Engineer: The target is a Rieske domain-containing protein from Blastomonas. The site combines strand residues with neighbouring loops, and the binder is an antibody Fv.

Target sequence: MTFTPVTPSDIAPGTTRFVQHEGAAFLVVRDGDGRVHALDGLCSHALLPLAGARVRRGHVICPHHGARFDITTGAAKGPPAHCGVSHYPAQEKDGMIELDLNP

Starting design: VH: QVQLQQSGPRLVRPSQTLSLTCAISGDSSSGNVIPWSWIRQSPSRGLEWLGRTWLNVSGRNDYAVSVKSRITVNPDTSRNQFTLQLNSVTPEDTALYYCAREVVIYEGGIYSYFDYWGQGTLVTVSS VL: QSALTQPASVSGSPGQSITISCTGTSSEFRSIDGVNWYQQHPDKAPKVLLYEVTKRPSGVSSRFSGSKSGNTASLTISGLQAEDQADYHCSSLLRNGDVVFGGGTKLTVL

Predicted starting complex, target first:
Amino acid sequence: MTFTPVTPSDIAPGTTRFVQHEGAAFLVVRDGDGRVHALDGLCSHALLPLAGARVRRGHVICPHHGARFDITTGAAKGPPAHCGVSHYPAQEKDGMIELDLNP
Amino acid sequence: QVQLQQSGPRLVRPSQTLSLTCAISGDSSSGNVIPWSWIRQSPSRGLEWLGRTWLNVSGRNDYAVSVKSRITVNPDTSRNQFTLQLNSVTPEDTALYYCAREVVIYEGGIYSYFDYWGQGTLVTVSS
Amino acid sequence: QSALTQPASVSGSPGQSITISCTGTSSEFRSIDGVNWYQQHPDKAPKVLLYEVTKRPSGVSSRFSGSKSGNTASLTISGLQAEDQADYHCSSLLRNGDVVFGGGTKLTVL
């Protein structure tokens, strides 16, 4: 595992942040319990950003079509998504959220 | 230094399936998180995007509306390659087929362009 | 019909500047800001010249520049050279995630 700092830790519980790093995009999620998670920054189809996605009961909701993805696995939670997105290991260290971009 | 090498049959009979393979070399780690596309070119329709796939997620595809009923693009992550299958071909599917790497641009919106292309494969559909 | 309209051909003499237009005609486009330009010599794959209207990849001559006005993106080639004789294609991303190309423009250097 190689963790790379990508964004400051100032993400409020129950919110998401769209983050760019070295030509790729990620959606960082802080759940209601304060744990951090990371997914692809793009919805599973149509090159649509997950920026502004809501987090609810263990999944994020794509603002474009309402597709839902599990925050711990990236798995799709039914229509309209027919496939999931990638999930990345995430941790919090020294005021930064870090991702393992090579899981 | 990314290189895309295409292979597959150059002659296909009507009603059969056209199959092509694109092998990727020179960039294995970032290739898993970015999309890869098939594009074809004919005198009558010019350049025509067909679809894209991601190597790191099975079944993550977008297909052009014009061909979505007949097309499948499959990743093969273990061989760092992806394939095109186009079913029920007709002579109108005769074209020069390219694979390409799709660079996604995140500033100001989401856009994309194709920075590396395969060498092209002319596929003729005829009896 | 193509959602991006290009002239079928343009011509110019060595040393001149020429401009090739690419006009969007549909509300399906994501943005004019995402128009790309490709150069294609005979028997070669397309090569990206510009992306996001004005941006040049490393190794592309500054003789190639881009602009936009309204729903039209433009490619300008200054100091026209014989090797610029090629086909030129614009492309853009649609809202549904499809990519569309213009019909292409054949540039003839006189």
């Amino acid at each position: 595992m190689t963790f790379t700092p990508v964004t400051p830790s100032d993400i409020a519980p129950g919110t998401t942040r769209f983050v760019q790093h070295e030509g790729a995009a990620f959606l960082v999620v802080r759940d209601g319990d304060g744990r951090v998670h990371a997914l692809d920054g793009l919805c599973s189809h149509a090159l649509l950003p997950l920026a502004g996605a809501r987090v609810r009961r263990g999944h994020v909701i794509c603002p474009h079509h309402g597709a839902r993805f599990d925050i711990t696995t990236g798995a799709a939670k039914g229509p309209p998504a027919h496939c999931g997105v990638s999930h990345y290991p995430a941790q919090e260290k020294d005021g930064m959220i870090e991702l393992d971009l090579n899981p | 230094q990314v290189q895309l090498q295409q292979s597959g049959p150059r002659l296909v009979r009507p009603s059969q399936t056209l199959s092509l393979t694109c092998a990727i070399s020179g960039d294995s780690s970032s290739g898993n998180v970015i999309p890869w596309s098939w594009i074809r070119q004919s005198p009558s329709r010019g350049l025509e995007w067909l679809g894209r796939t991601w190597l790191n997620v099975s079944g993550r595809n977008d297909y052009a509306v014009s061909v979505k009923s007949r097309i499948t693009v499959n990743p093969d992550t273990s061989r760092n390659q992806f394939t095109l299958q186009l079913n029920s071909v007709t002579p109108e599917d005769t074209a020069l087929y390219y694979c390409a790497r799709e660079v996604v641009i995140y500033e100001g919106g989401i856009y994309s362009y194709f920075d590396y292309w395969g060498q092209g494969t002319l596929v003729t559909v005829s009896s | 019909q193509s959602a991006l309209t290009q002239p079928a051909s343009v011509s110019g003499s060595p040393g001149q500047s020429i401009t090739i237009s690419c006009t969007g005609t549909s509300s399906e486009f994501r943005s004019i800001d995402g128009v790309n330009w490709y150069q294609q010599h005979p028997d070669k794959a397309p090569k990206v010249l510009l992306y996001e209207v004005t941006k040049r990849p490393s190794g592309v001559s500054s003789r190639f520049s881009g602009s936009k006005s309204g729903n039209t993106a433009s490619l300008t080639i200054s100091g026209l050279q014989a090797e610029d004789q090629a086909d030129y294609h614009c492309s853009s991303l649609l809202r549904n995630g499809d990519v569309v190309f213009g019909g292409g423009t054949k540039l003839t250097v006189l």

Analyst: Every structure and outcome here is computed rather than measured, with changes in binding judged by how a structure prediction model rates each variant's interface. HC and LC denote the binder's heavy and light chains, numbered sequentially rather than by an antibody scheme.

Engineer: What happens with HC W54H in CDR-H2 and HC I110T in CDR-H3?

Analyst: The variant ranks better and becomes the running best, so both edits carry forward. The start has no reliable placement on the target, but this variant does, with HC H54 grazing target L47 and HC T110 grazing target L47 and P49. The smaller side chains may let the loops settle, though neither edit can be credited alone.

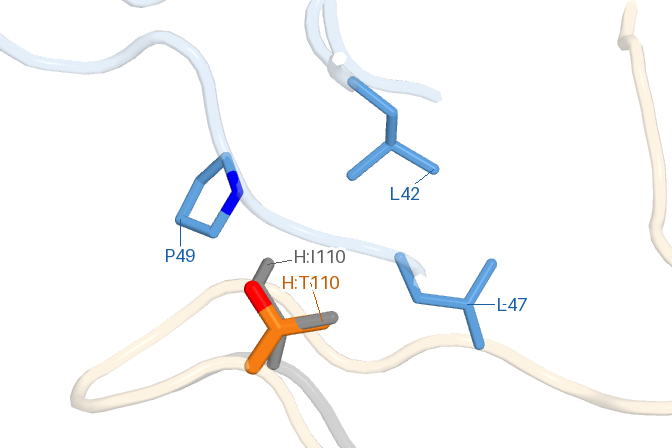
HC I110T, with the old side chain in gray, the new one in orange and target L42, L47 and P49 in blue. These views use one predicted model apiece and draw its polar contacts as dashes; the text counts only contacts that most of the models share.

Engineer: How about HC Y106L, also in CDR-H3?

Analyst: It is a poorer predicted binder. Tyrosine lies against target F18, Q20, A24, A25 and L42, whereas leucine meets only target F18 and P49. The binder shifts, losing packing from HC P35 and R60 too. Leucine probably cannot replace the ring's broad surface.

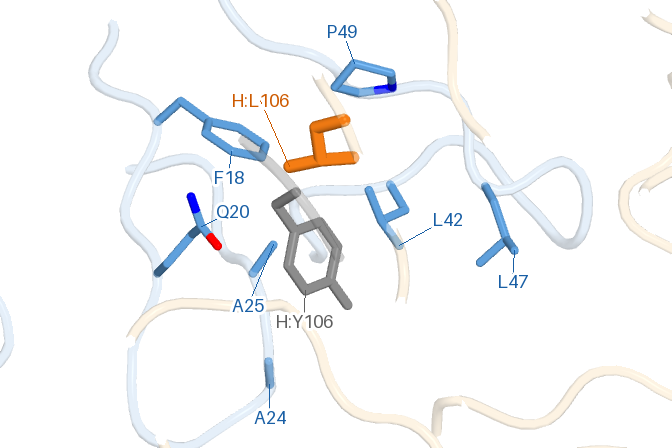
HC Y106L among target F18, Q20, A24, A25, L42, L47 and P49.

Engineer: And HC E102I with HC Y106K, in the same loop?

Analyst: That pair ranks far worse. HC E102 only brushes target L47, while HC Y106 covers a largely nonpolar patch, and with both replaced there is no dependable binding position. A charged lysine seems ill suited to that patch, but the two effects cannot be separated.

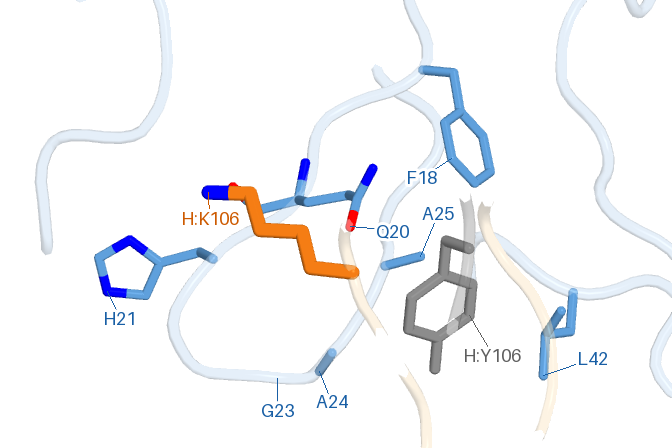
HC Y106K overlaid on the earlier pose, near target F18, Q20, A24, A25 and L42.

Engineer: What about HC H54K together with LC R30G in CDR-L1?

Analyst: They are expected to hurt badly. In the running best, HC H54 has little contact, but LC R30 hydrogen-bonds to the backbone of target A46 and L47. The variant cannot be placed with confidence. Glycine has no side chain to make those bonds, although the new lysine could also be responsible.

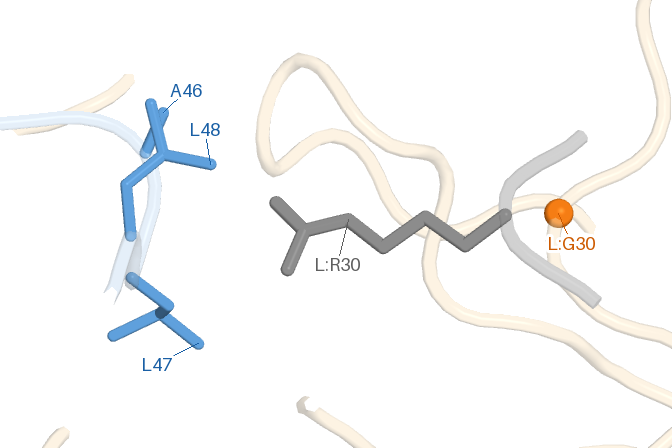
LC R30G overlaid on the earlier pose, beside target A46, L47 and L48.

Engineer: Suppose LC R30G comes with LC R95F in CDR-L3?

Analyst: This is a far poorer predicted binder, again without a reliable placement. LC R95 only skims target A46 and L48 beforehand. The shared edit casts suspicion on losing LC R30, but neither variant isolates it.

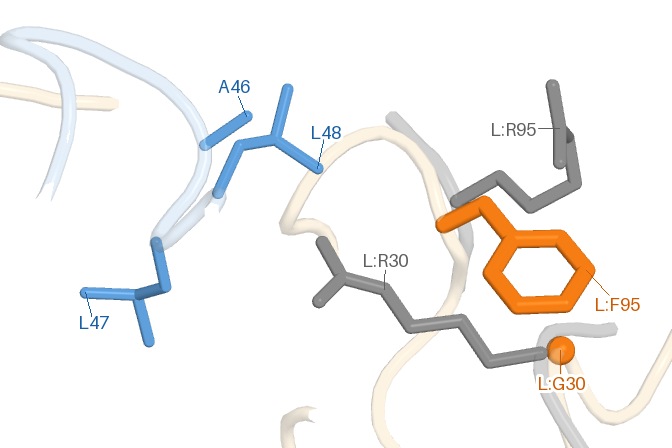
LC R95F and LC R30G overlaid on the earlier pose, with target A46, L47 and L48.

Engineer: What does HC R60L in CDR-H2 do?

Analyst: It ranks far worse. Arginine forms a salt bridge with target D40, hydrogen-bonds to the backbone of target L42 and C43, and rests against target S44 and C83. Leucine offers neither charge nor side-chain hydrogen bonds, which probably explains why no convincing complex remains.

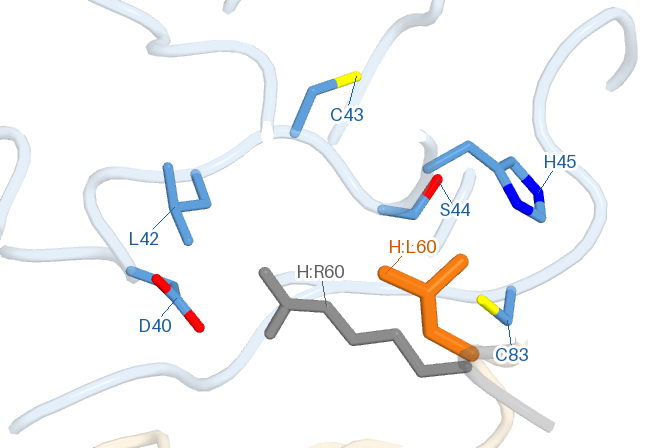
HC R60L overlaid on the earlier pose, near target D40, L42, C43, S44 and C83.

Engineer: And HC R60K with HC R52G, both in CDR-H2?

Analyst: Together they are expected to hurt greatly, and the binder's position becomes uncertain. Lysine keeps the charge but lacks arginine's branched array of hydrogen-bond donors, while glycine removes the HC R52 side chain that sits on target L47. Either loss could matter.

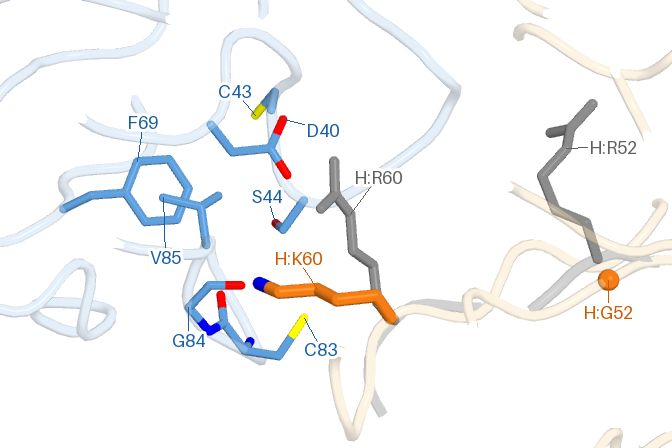
HC R60K and HC R52G overlaid on the earlier pose, near target D40, C43, S44 and C83.

Engineer: How does HC E107I in CDR-H3 fare?

Analyst: It is a much poorer predicted binder. Glutamate makes only glancing contact with target Q20, yet with isoleucine the binder has no trustworthy placement. The contacts do not explain this.

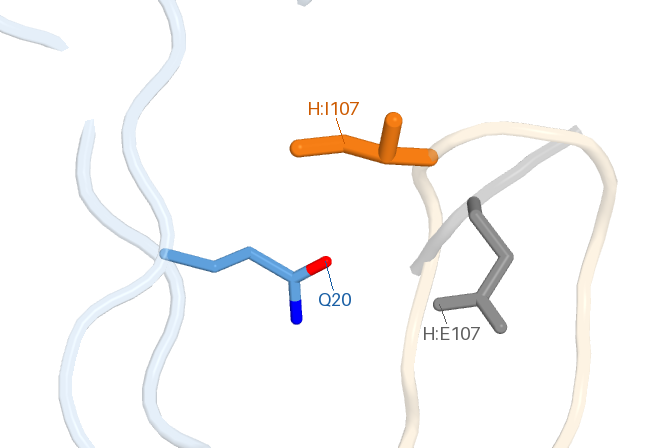
HC E107I beside target Q20.

Engineer: What about HC P35F in CDR-H1?

Analyst: It is expected to help, and it joins the running best. Proline touches target L47, while phenylalanine spans target L42 and L47, plausibly covering these nonpolar side chains more fully. The binder repositions, so HC S30 gains a backbone hydrogen bond with target G23 and HC V33 meets target Q20 and A25. In exchange, HC R60 leaves target C83, and HC D62 loses contacts with target H45 and A46.

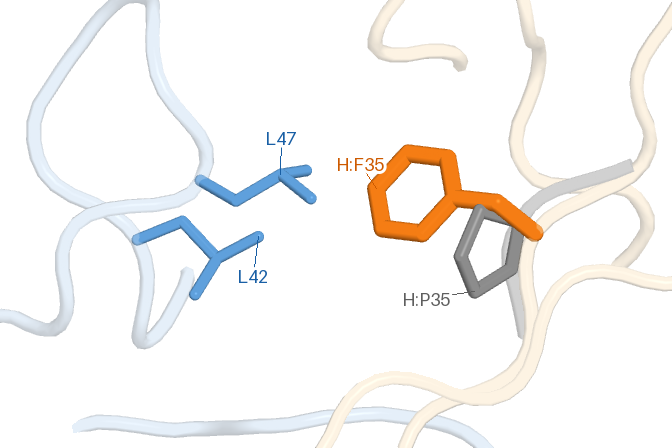
HC P35F with target L42 and L47, the old binder overlaid on the new pose.

Engineer: What comes of HC Y106F?

Analyst: It ranks about the same, so tyrosine stays. In the current pose, tyrosine presses against target F18, L42 and P49 and hydrogen-bonds to the backbone of target L47. Phenylalanine keeps the packing without that bond, while other contacts come and go. Taken with the leucine variant, this suggests the ring matters more than its hydroxyl.

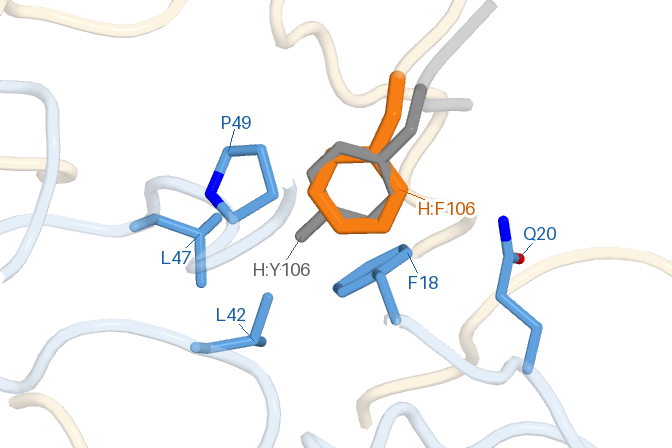
HC Y106F among target F18, Q20, L42, L47 and P49.

Engineer: And HC H54Q?

Analyst: Predicted binding is essentially unchanged, and histidine is kept. It now hydrogen-bonds to the backbone of target G23 and leans on target A24, both of which glutamine hardly reaches. HC S30 and R60 also lose contacts, but HC S58 gains hydrogen bonds to target S86 and Y88, which may compensate.

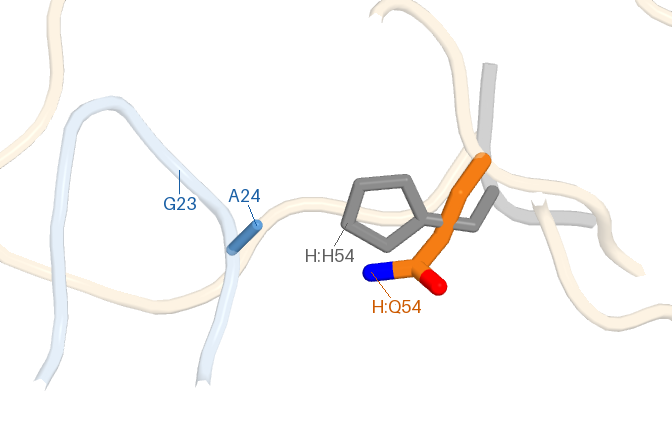
HC H54Q beside target G23 and A24.

Engineer: What is the effect of HC T110K?

Analyst: The variant ranks far worse. Threonine now nestles against target L47, whereas lysine only brushes target L47 and L48. HC V104 also comes off target L47, and HC S30 loses its bond to target G23. A long, charged side chain probably fits poorly in this leucine-rich spot.

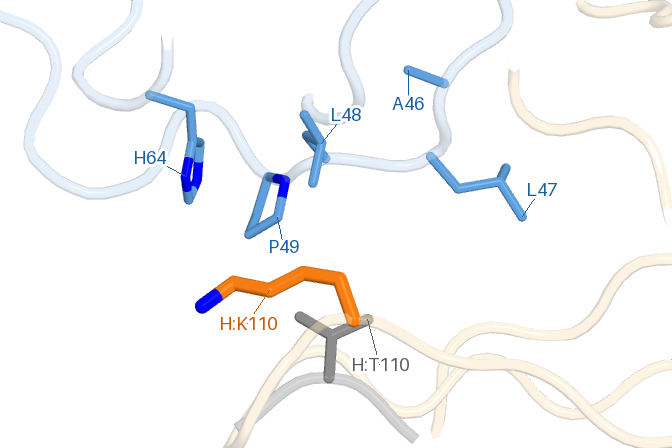
HC T110K near target A46, L47, L48, P49 and H64.

Engineer: How about HC R52F with HC T110I?

Analyst: That makes a far poorer predicted binder. Both existing residues lie against target L47, and their replacements leave no reliable complex. Isoleucine at HC 110 is shared with the equally unsettled start, hinting that threonine suits it better, but the phenylalanine could be at fault here.

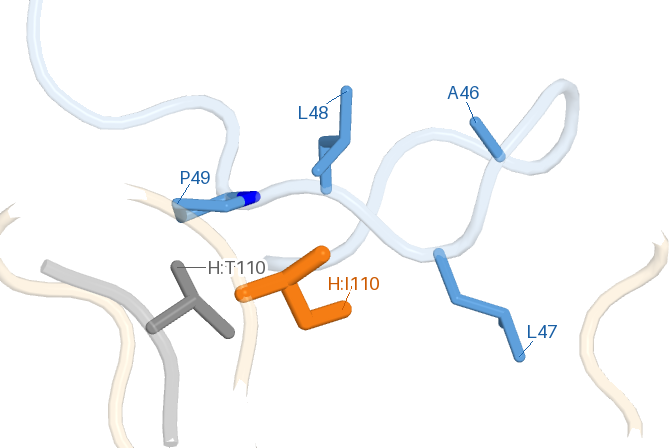
HC T110I beside target A46, L47, L48 and P49.

Engineer: What happens with LC N96P in CDR-L3?

Analyst: It is expected to hurt severely. Asparagine scarcely meets target A46, so direct contact does not explain why the variant lacks a dependable placement. Proline restricts the backbone and removes its amide hydrogen, which might distort the loop.

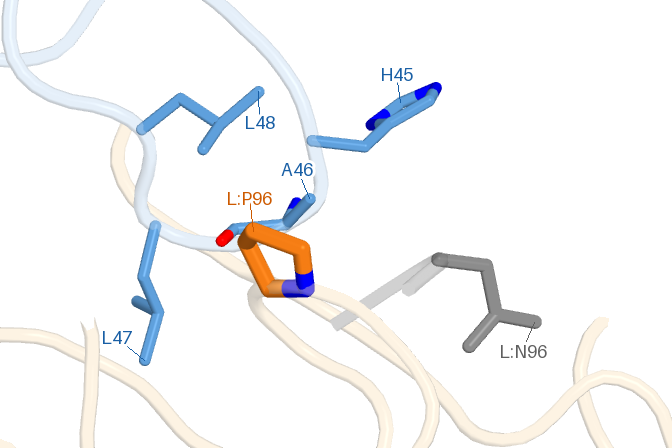
LC N96P overlaid on the earlier pose, near target H45, A46, L47 and L48.

Engineer: And HC V33H in CDR-H1?

Analyst: It ranks worse. Valine fits against target Q20, A24 and A25, but histidine finds no consistent partner, perhaps being too large and polar. The binder moves, gaining contacts with target Y88 and H82. However, HC S30 and I34 lose their backbone bonds with target G23, and HC F35 leaves target L42.

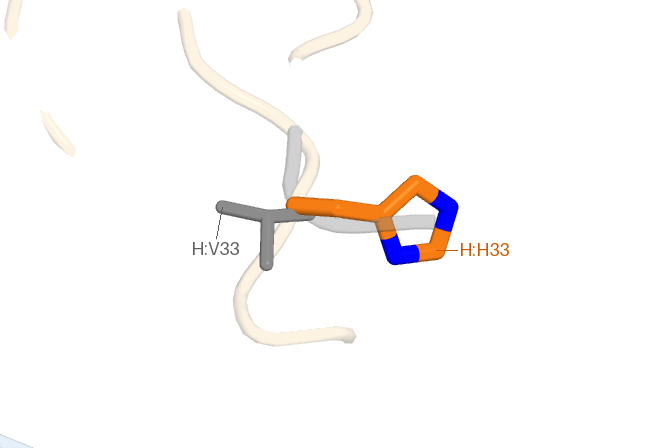
HC V33H, with the old binder overlaid on the new pose.

Engineer: What about HC N56R in CDR-H2?

Analyst: It gives a better predicted binder and becomes the running best. Asparagine lightly touches target E22, and arginine has no persistent target contact, so the contacts do not explain the gain. Longer-range attraction to that glutamate is one possibility.

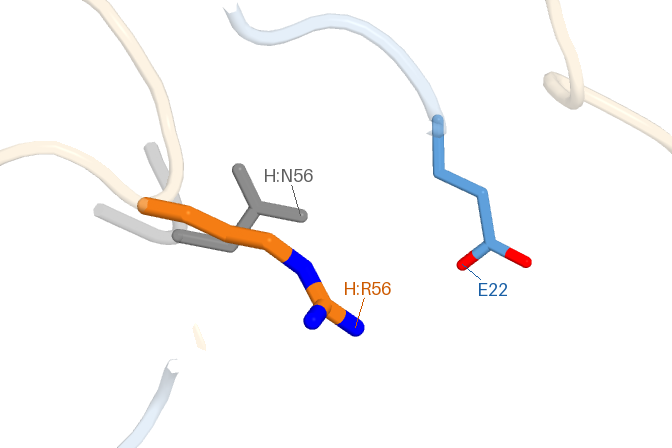
HC N56R with target E22.

Engineer: Which design ranks best overall?

Analyst: The one carrying HC P35F, W54H, N56R and I110T. It ranks far better than the start, and its predicted interface is moderately confident.

Its sequence: VH: QVQLQQSGPRLVRPSQTLSLTCAISGDSSSGNVIFWSWIRQSPSRGLEWLGRTHLRVSGRNDYAVSVKSRITVNPDTSRNQFTLQLNSVTPEDTALYYCAREVVIYEGGTYSYFDYWGQGTLVTVSS VL: QSALTQPASVSGSPGQSITISCTGTSSEFRSIDGVNWYQQHPDKAPKVLLYEVTKRPSGVSSRFSGSKSGNTASLTISGLQAEDQADYHCSSLLRNGDVVFGGGTKLTVL

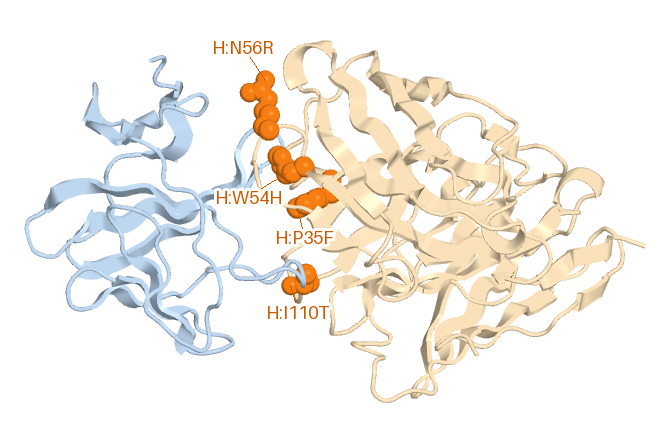
The whole final complex, with the target pale blue, the binder pale orange and side chains that differ from the start as orange spheres.

Engineer: So what does this target want from a binder?

Analyst: The predictions favor close packing around target L47, supplied by HC F35, R52, V104, Y106 and T110 and by LC L93. They favor an aromatic ring at HC 35 to span target L42 and L47, another at HC 106 to cover target F18, L42 and P49, and a small, uncharged residue at HC 110. A compact nonpolar side chain at HC 33 suits target Q20, A24 and A25, while the nearby binder backbone bonds with target G23.

Among polar positions, they favor arginine at HC 60 for target D40 and the adjacent backbone and, less certainly, at LC 30 for the backbone of target A46. HC 54 accepts histidine or glutamine, and arginine is preferred to asparagine at HC 56.

They argue against losing the ring at HC 106, and against leucine at HC 60, lysine at HC 110 or histidine at HC 33. Isoleucine at HC 107 and proline at LC 96 are also strongly disfavored, so a residue with little target contact is not necessarily free to change.